Mutational analysis of a minibinder against a C_GCAxxG_C_C family protein

The binder covers a surface of helices and loops on a C_GCAxxG_C_C family protein from Desulfuromonadales. This patch combines exposed glycine backbone with a tyrosine, cysteines and several basic side chains. All structures and binding outcomes here are computed, and none is measured.

Target sequence: MPTKKALSAYRSGKQNCAQSLYSGFQELLQLPGEIIESARKLGGGKAEEGRCGALHAALDLSQREETKEQLRSSFERRAGSQQCREIRNRKLLNCTECVELAAQVLSRNEHSHDEEE

Starting binder, 92 residues: MDEVEKLLEEFFKERPIPIEFKFKMQRLFEFEDDIEQLIKAAKTGSEEEFKELVKYILKFNGGTPPKSPEDLDEFVKDVLEFTRIVAKKLSQ

Backbone model:
């Protein structure tokens, strides 16, 4: 259910894309309560190297290099870039779809037993 | 980016803005490319063109414009006022 929780958090309008990713996986990974508020600063393409905040959060939460490679390649293939400004210029995916992509790749590669989609 | 976020927080402190509008404005002013478009539209576009751009950007960013025409017009007035503040600050 992490992907559905992340999308619900994002659609609420109260959390940016990075916060939404952490919210979606908070219960599953037993994340510290402050991680979501700390992720506020990662929105708007302010993550390292201008990265999409949802992608950044998913990379941060991933435990395997194979998952990290799948996250990066999926964004290159589906969103056209890993960088927020370029994703937005290309308009292949909107912000909600980027949240969904990041959460799906993370859950399917590392938590498929806990995700029932 | 951080400067616009700080300006937005001060804007919220100085005005009685509904909580729902605050969330929508945070989503609307999250990205530098959107801010650039809003500034341009505020300077050169009609009020209707500005309103349509606001709706478009908000939806693209995963937000929802106010549903009633009255709430939308009130929201757009707040957005326009803040856009002008940002434009003035960045021109210094």
């Amino acid at each position: 259910m992490p992907t559905k929780k992340a999308l619900s958090a994002y659609r609420s309008g109260k959390q940016n894309c990075a916060q939404s990713l952490y919210s979606g996986f908070q219960e599953l990974l037993q994340l510290p309560g402050e991680i979501i508020e700390s992720a506020r600063k990662l929105g708007g393409g302010k993550a390292e190297e201008g990265r999409c905040g949802a992608l950044h959060a998913a990379l941060d939460l991933s435990q395997r290099e194979e998952t990290k490679e799948q996250l990066r390649s999926s964004f290159e293939r589906r969103a056209g870039s890993q960088q927020c400004r370029e994703i937005r210029n290309r308009k292949l995916l909107n912000c909600t779809e980027c949240v969904e992509l990041a959460a799906q790749v993370l859950s399917r590669n590392e938590h498929s037993h806990d995700e029932e989609e | 980016m951080d400067e616009v976020e700080k300006l937005l927080e001060e804007f919220f402190k100085e005005r009685p803005i509904p909580i729902e509008f605050k969330f929508k404005m945070q989503r609307l002013f999250e990205f530098e490319d959107d801010i650039e478009q809003l500034i341009k539209a505020a300077k050169t576009g009609s009020e209707e063109e500005f309103k349509e751009l606001v709706k478009y950007i908000l939806k693209f960013n995963g937000g929802t414009p106010p549903k009633s025409p009255e709430d939308l017009d009130e929201f757009v007035k707040d957005v326009l006022e803040f856009t002008r503040i940002v434009a003035k600050k960045l021109s210094q």

Residues belong to the binder unless marked as the target's. Each step mutates the current lead, initially the starting binder, and is compared with it.

Step 1 combines R27E, E36D and N61E. R27 hydrogen-bonds to the backbone of target Y10 and Q15, N61 bonds to target Y10 and R88, and E36 grazes target R85. All told, the variant is predicted to bind much more weakly. No reliable binding mode emerges, perhaps because glutamate cannot donate the side-chain hydrogen bonds that arginine and asparagine can.

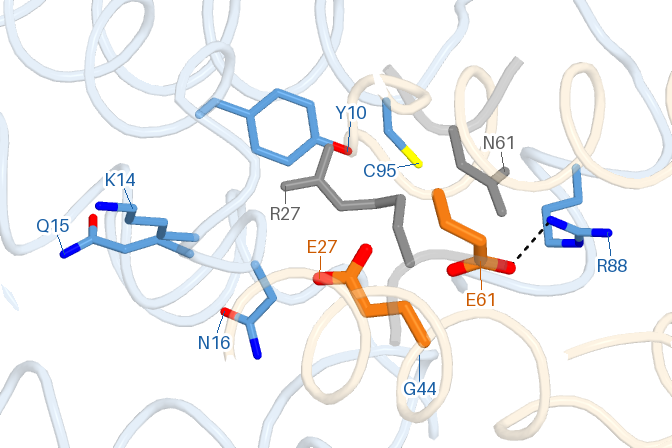
N61E and R27E near target Y10, Q15 and R88, with old side chains gray, new ones orange and target residues blue. Throughout, dashed lines are the polar contacts of just the one model drawn; the description keeps to bonds found in a majority of the models.

Step 2 makes D34Q in helix 3, where D34 forms a salt bridge with target R88. In the computational screen, predicted binding is about unchanged, and the lead stays. Q34 rests against target R88, while E32 loses its bridge to target R85 and N61 its bond to target R88. The charge at 34 seems dispensable, possibly because D33 also pairs with that arginine.

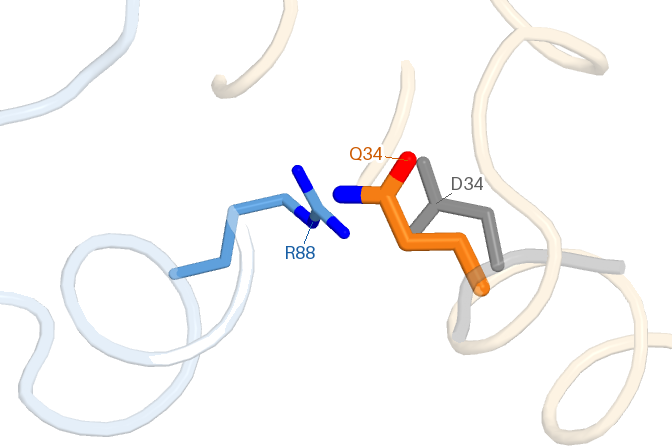
D34Q beside target R88.

Step 3 introduces K6R, I19E and F23L. Only F23 has a steady contact, against target K14. The variant is predicted to bind more strongly and becomes the current lead. L23 keeps that contact, and R6 and E19 make none. Leucine may suit the lysine's aliphatic stem, but this step cannot separate the mutations.

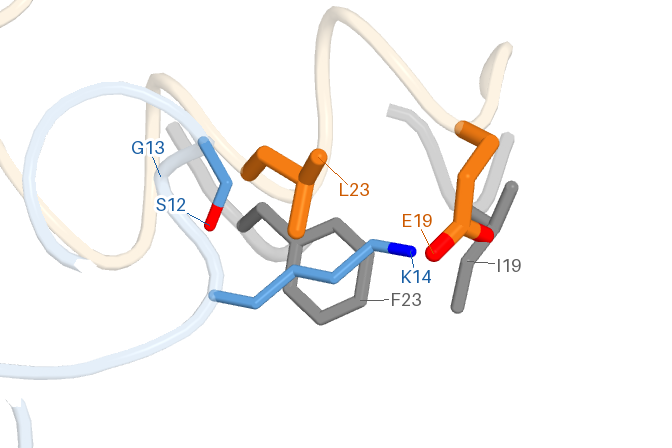
F23L and I19E near target S12, G13 and K14.

Step 4 applies M1Y, E5P and Q26D. M1 and E5 brush target K46 and R40, respectively, and Q26 has no stable partner. Together, the mutations give a predicted affinity that is severely compromised. The binder's placement becomes uncertain. Such light contacts hardly explain the loss, although proline may disrupt helix 1.

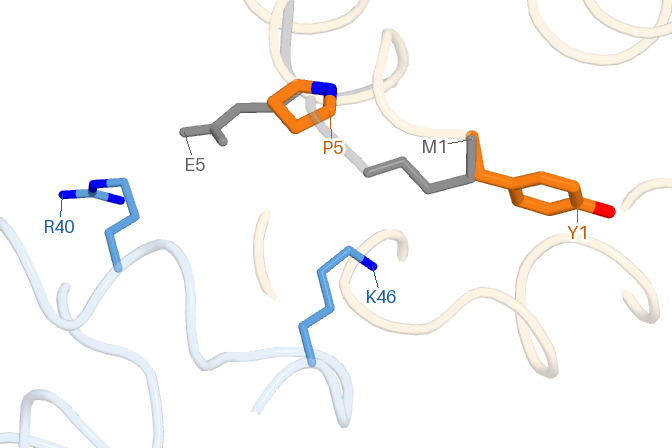
M1Y and E5P near target R40 and K46, with the variant laid onto the earlier design's pose.

Step 5 makes Q26I, E48K and E52N, at positions without lasting target contacts. The upshot is a variant expected to bind about as well, and it is not retained. The new residues also stay clear of the target, which probably explains the tolerance.

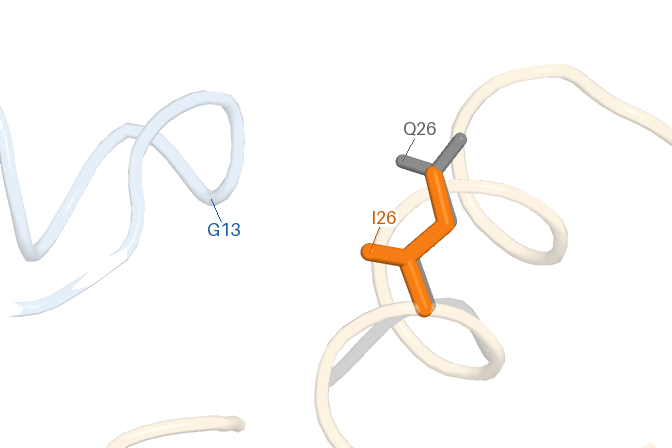
Q26I near target G13.

Step 6 combines L23Y, Y56L and N61P. L23 lies against target K14, Y56 lies against target K91, and N61 bonds to target Y10 and R88. Overall, the variant is modelled to bind more weakly. Y23 touches target G13 and K14, L56 loses contact, and P61 instead meets target C95 and makes a backbone hydrogen bond to target T96. D33 loses its bridge to target R88. The loss of asparagine's hydrogen bonds is one plausible cause.

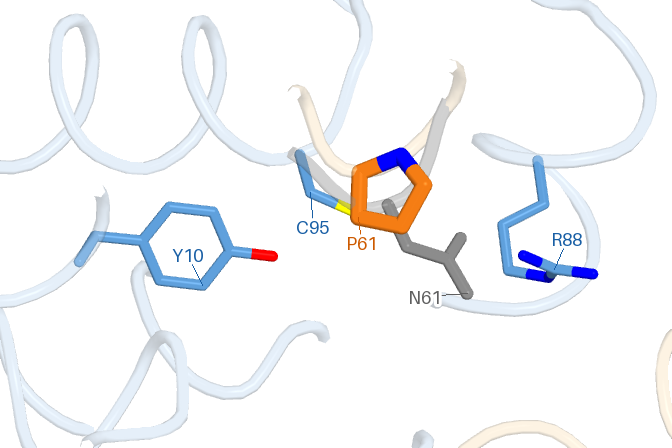
N61P near target Y10, R88 and C95.

Step 7 introduces R27Y, D34G and F60D. R27 bonds to the target backbone, D34 pairs with target R88, and F60 nestles against target R88, K91 and N94. The screen predicts greatly weakened binding. No dependable complex is obtained. Aspartate cannot supply the nonpolar surface of F60, and glycine may loosen helix 3, so several causes are possible.

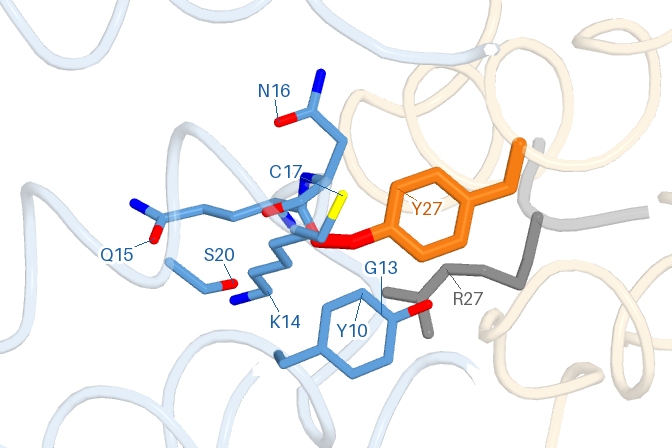
R27Y near target Y10, G13 and Q15.

Step 8 makes E5W, R27Y and N61Y. E5 skims target R40, while R27 and N61 both hydrogen-bond to target Y10. The variant is expected to bind far less strongly. Its position on the target is unresolved, suggesting that bulky rings fit poorly where polar groups meet the target backbone.

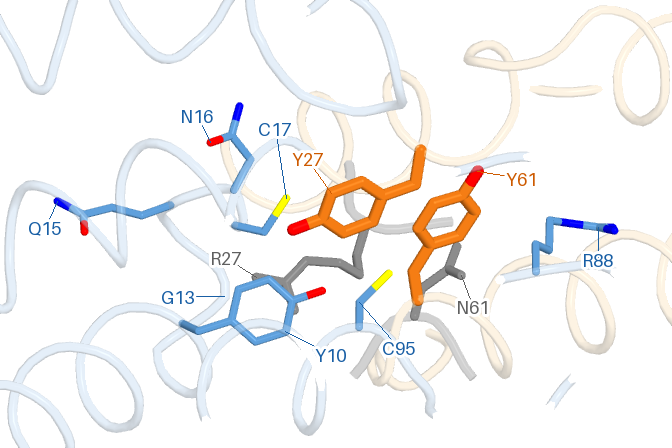
N61Y and R27Y near target Y10, Q15 and R88.

Step 9 makes Y56R in helix 4, where the tyrosine leans on target K91. Introduced alone, it gives a predicted affinity that is improved, and the variant becomes the current lead. R56 has no steady target contact, but F60 now also reaches target L93. The benefit may be indirect, with the phenylalanine settling further against this target loop.

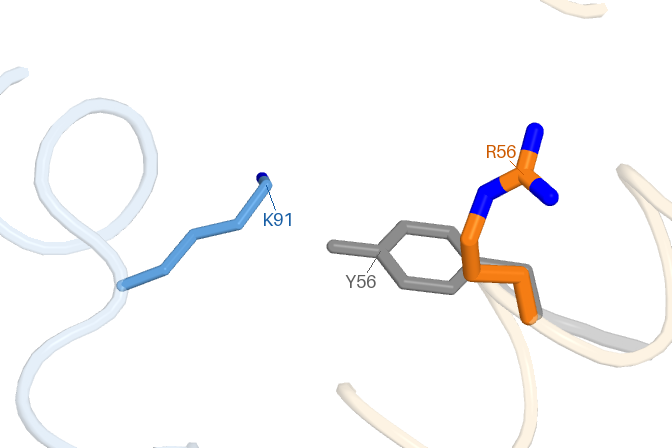
Y56R beside target K91.

Step 10 combines F31Y, D34R and F60Y. F31 sits among target G44, C84, R88 and C95, D34 pairs with target R88, and F60 covers target R88, K91, L93 and N94. The net result is much worse predicted binding. Y31 keeps the same neighbours, Y60 bonds to the backbone of target I87 and L93, and R34 bonds to the backbone of target R88 while bringing like charges together. Meanwhile, L23 leaves target K14, E30 loses its bond to target G44, and N61 loses its bond to target R88. Repulsion and the added hydroxyls may shift the interface.

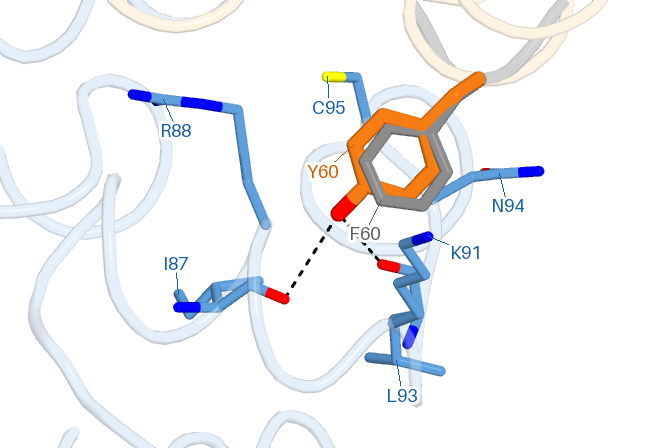
F60Y near target I87, R88, L93 and C95.

Step 11 applies D2E, E30R and N61H. D2 forms a salt bridge with target K46, E30 bonds to the backbone of target G44, and N61 links target Y10 and R88. Taken together, the mutations are computed to weaken binding sharply. The model finds no convincing arrangement. Arginine cannot accept a backbone hydrogen bond as glutamate can, which may contribute.

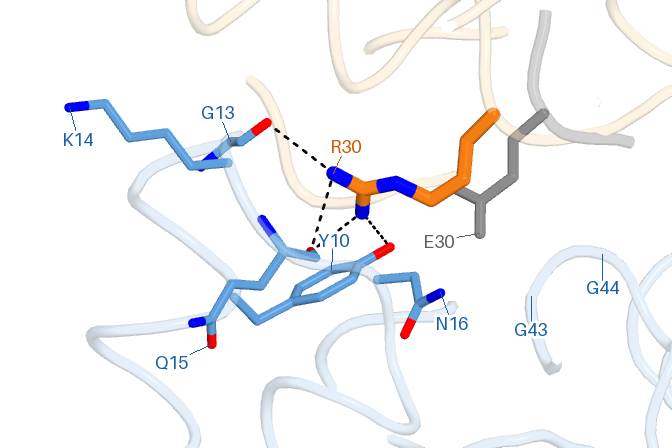
E30R near target G43 and G44.

Step 12 makes L23V in helix 2, where leucine contacts target K14. In the screen, the mutation is predicted to weaken binding. V23 touches target G13 instead, and R27 gains contacts with that glycine. Valine is apparently too short to reach the lysine, and it is also less favorable in a helix.

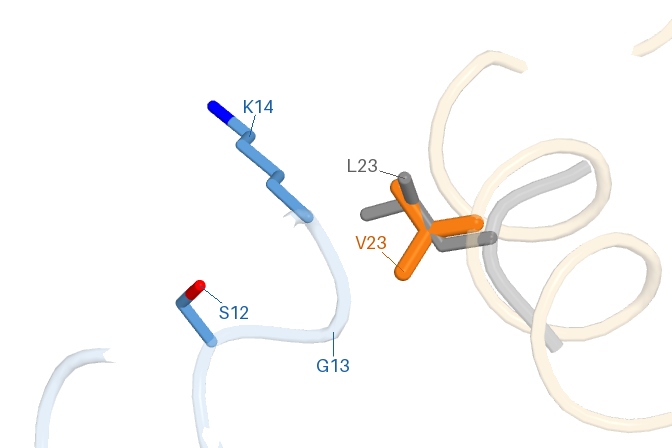
L23V near target G13 and K14.

Step 13 introduces R27I, E30L and F31W. R27 and E30 hydrogen-bond to the target backbone, and F31 occupies the site between target G44 and C95. The variant is predicted to bind much less strongly. It cannot be placed with confidence. Neither aliphatic side chain can form hydrogen bonds, and tryptophan may be too large for the site.

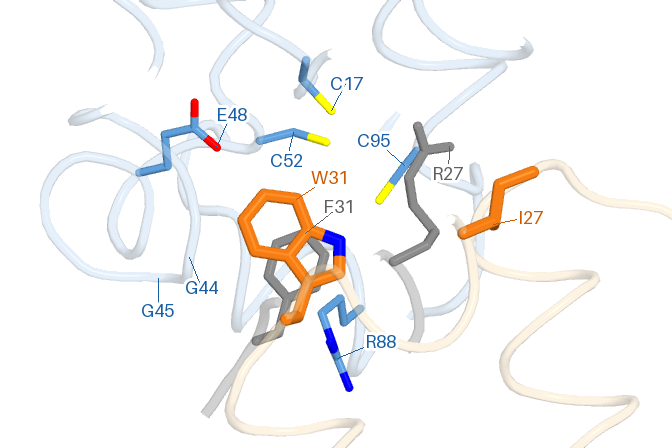
F31W and R27I near target G44, R88 and C95.

Step 14 combines L23H, R27S and F31Y. L23 touches target K14, R27 bonds to target Y10 and Q15, and F31 contacts target G44, C84, R88 and C95. The resulting predicted affinity is heavily reduced. H23 retains its contact, but S27 makes none, Y31 loses target C95, and F60 loses target L93. A new bridge from E36 to target R85 does not compensate. Serine probably lacks the reach needed at 27.

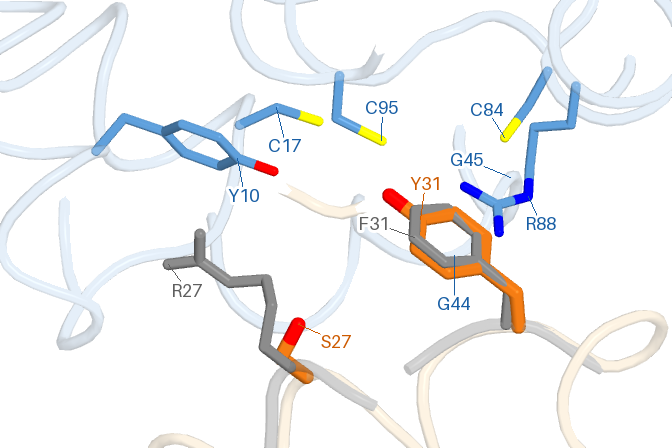
F31Y and R27S near target Y10, G44, C84 and C95.

Step 15 makes R27Y, F31E and F60G, replacing the arginine at target Y10 and both phenylalanines that contact target R88. On balance, the variant is expected to bind far worse. No credible docking geometry remains, consistent with stripping nonpolar surface and hydrogen bonds from the centre of the interface.

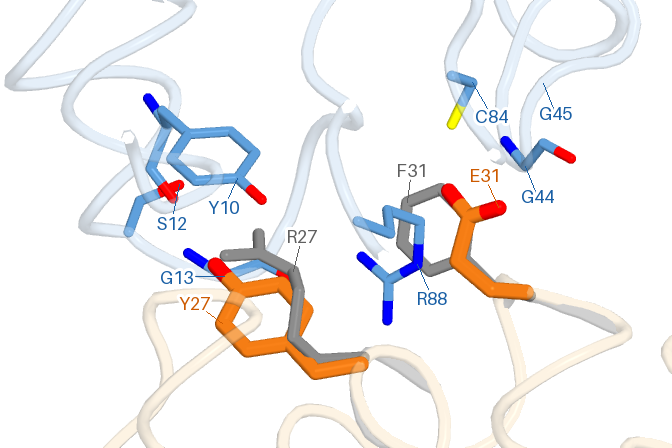
R27Y and F31E near target Y10, G44 and R88, with the variant laid onto the earlier design's pose.

Step 16 applies R27Y, E30D and D33Y. R27 and E30 bond to the target backbone, and D33 forms a salt bridge with target R88. All told, predicted binding is much weaker. The complex is poorly defined. Aspartate may fall short of target G44 and tyrosine removes a charge, but R27Y alone could be responsible.

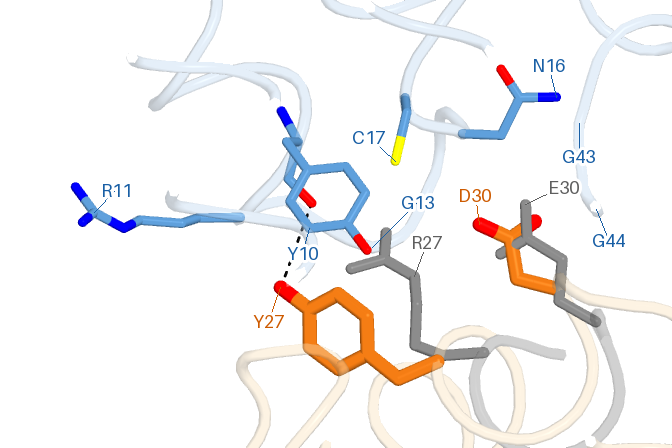
R27Y and E30D near target Y10, G43 and G44.

Step 17 introduces D2N, E5Q and R27N. D2 pairs with target K46, E5 lightly contacts target R40, and R27 bonds to target Y10 and Q15. The screen predicts a large loss of binding. The binder's orientation is again uncertain. Neutral amides cannot form salt bridges, and asparagine is probably too short to replace R27.

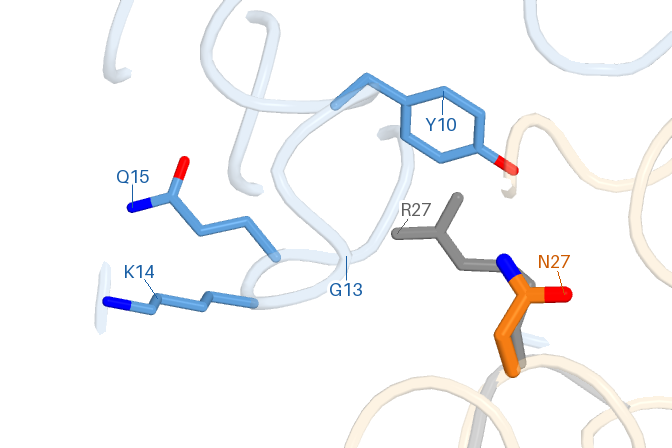
R27N near target Y10, G13 and Q15.

Step 18 combines D34V, A41V and I57N. D34 pairs with target R88, while A41 and I57 have no persistent target contacts. The variant is expected to bind more strongly and becomes the current lead. V34 and N57 only graze target R88, and V41 makes no contact. However, D33 now lies against target R88, E36 bridges to target R85, and E30 touches target G43. Helix 3 may seat more closely, although no single mutation can be credited.

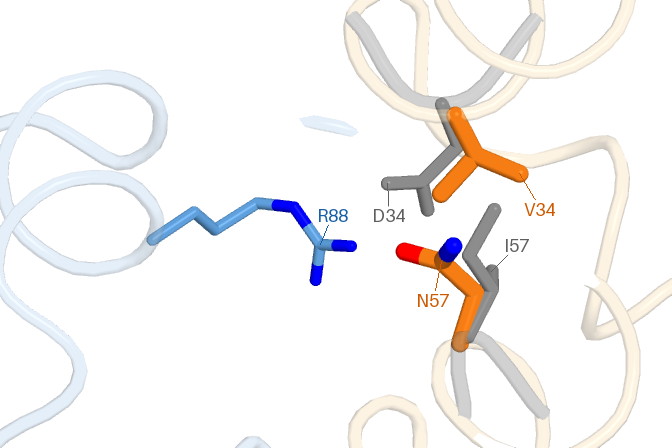
D34V and I57N beside target R88.

Step 19 makes L23F, restoring the original residue where leucine contacts target K14. On this background, the mutation lowers the predicted affinity, and the lead stays. F23 touches both target G13 and K14, so the extra contact brings no gain. Leucine seems to fit better than either the larger ring or the shorter valine, supporting a role for F23L in step 3.

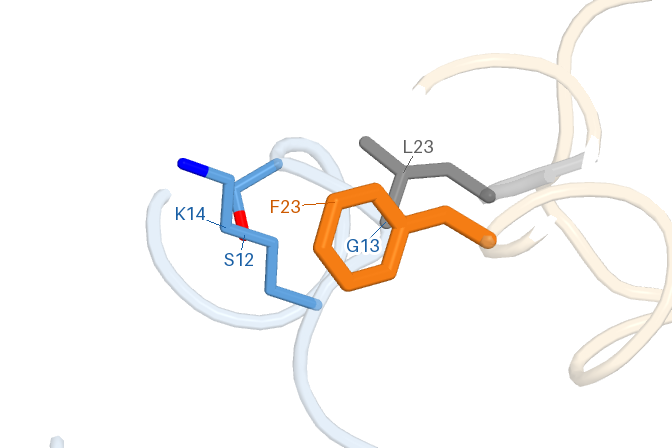
L23F near target G13 and K14.

The best design is the lead from step 18, carrying K6R, I19E, F23L, D34V, A41V, Y56R and I57N. It has a confidently modelled interface and is predicted to bind far more strongly than the starting binder.

Final sequence: MDEVERLLEEFFKERPIPEEFKLKMQRLFEFEDVIEQLIKVAKTGSEEEFKELVKRNLKFNGGTPPKSPEDLDEFVKDVLEFTRIVAKKLSQ

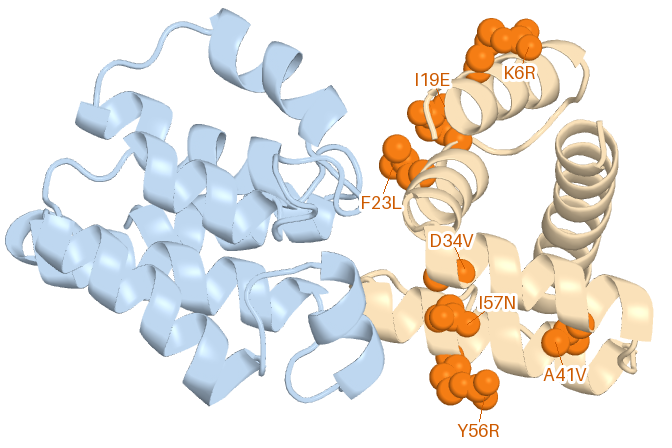
The whole final complex, with the target pale blue, the binder pale orange and side chains that differ from the start as orange spheres.

For this target, the predictions favor phenylalanine at 31, among target G44, C84, R88 and C95, and at 60, against target R88 and the loop from target K91 to N94. Around these rings they favor hydrogen-bonding side chains: long, basic R27 for the backbone of target Y10 and Q15, E30 for the backbone of target G44, and compact N61 for target Y10 and R88. Every variant altering these positions has weaker predicted binding, although each carries several mutations. Single mutations support leucine at 23, against target K14, and arginine over tyrosine at 56.

Acidic residues complement the target's basic rim in the final model, with D2 at target K46, E5 and E9 at target R40, E32 and E36 at target R85, and D33 at target R88. Position 34 needs no charge. The predictions discourage a positive charge there, proline within helix 1, valine or phenylalanine at 23, and shortening or enlarging the central side chains, even when the replacement adds contacts.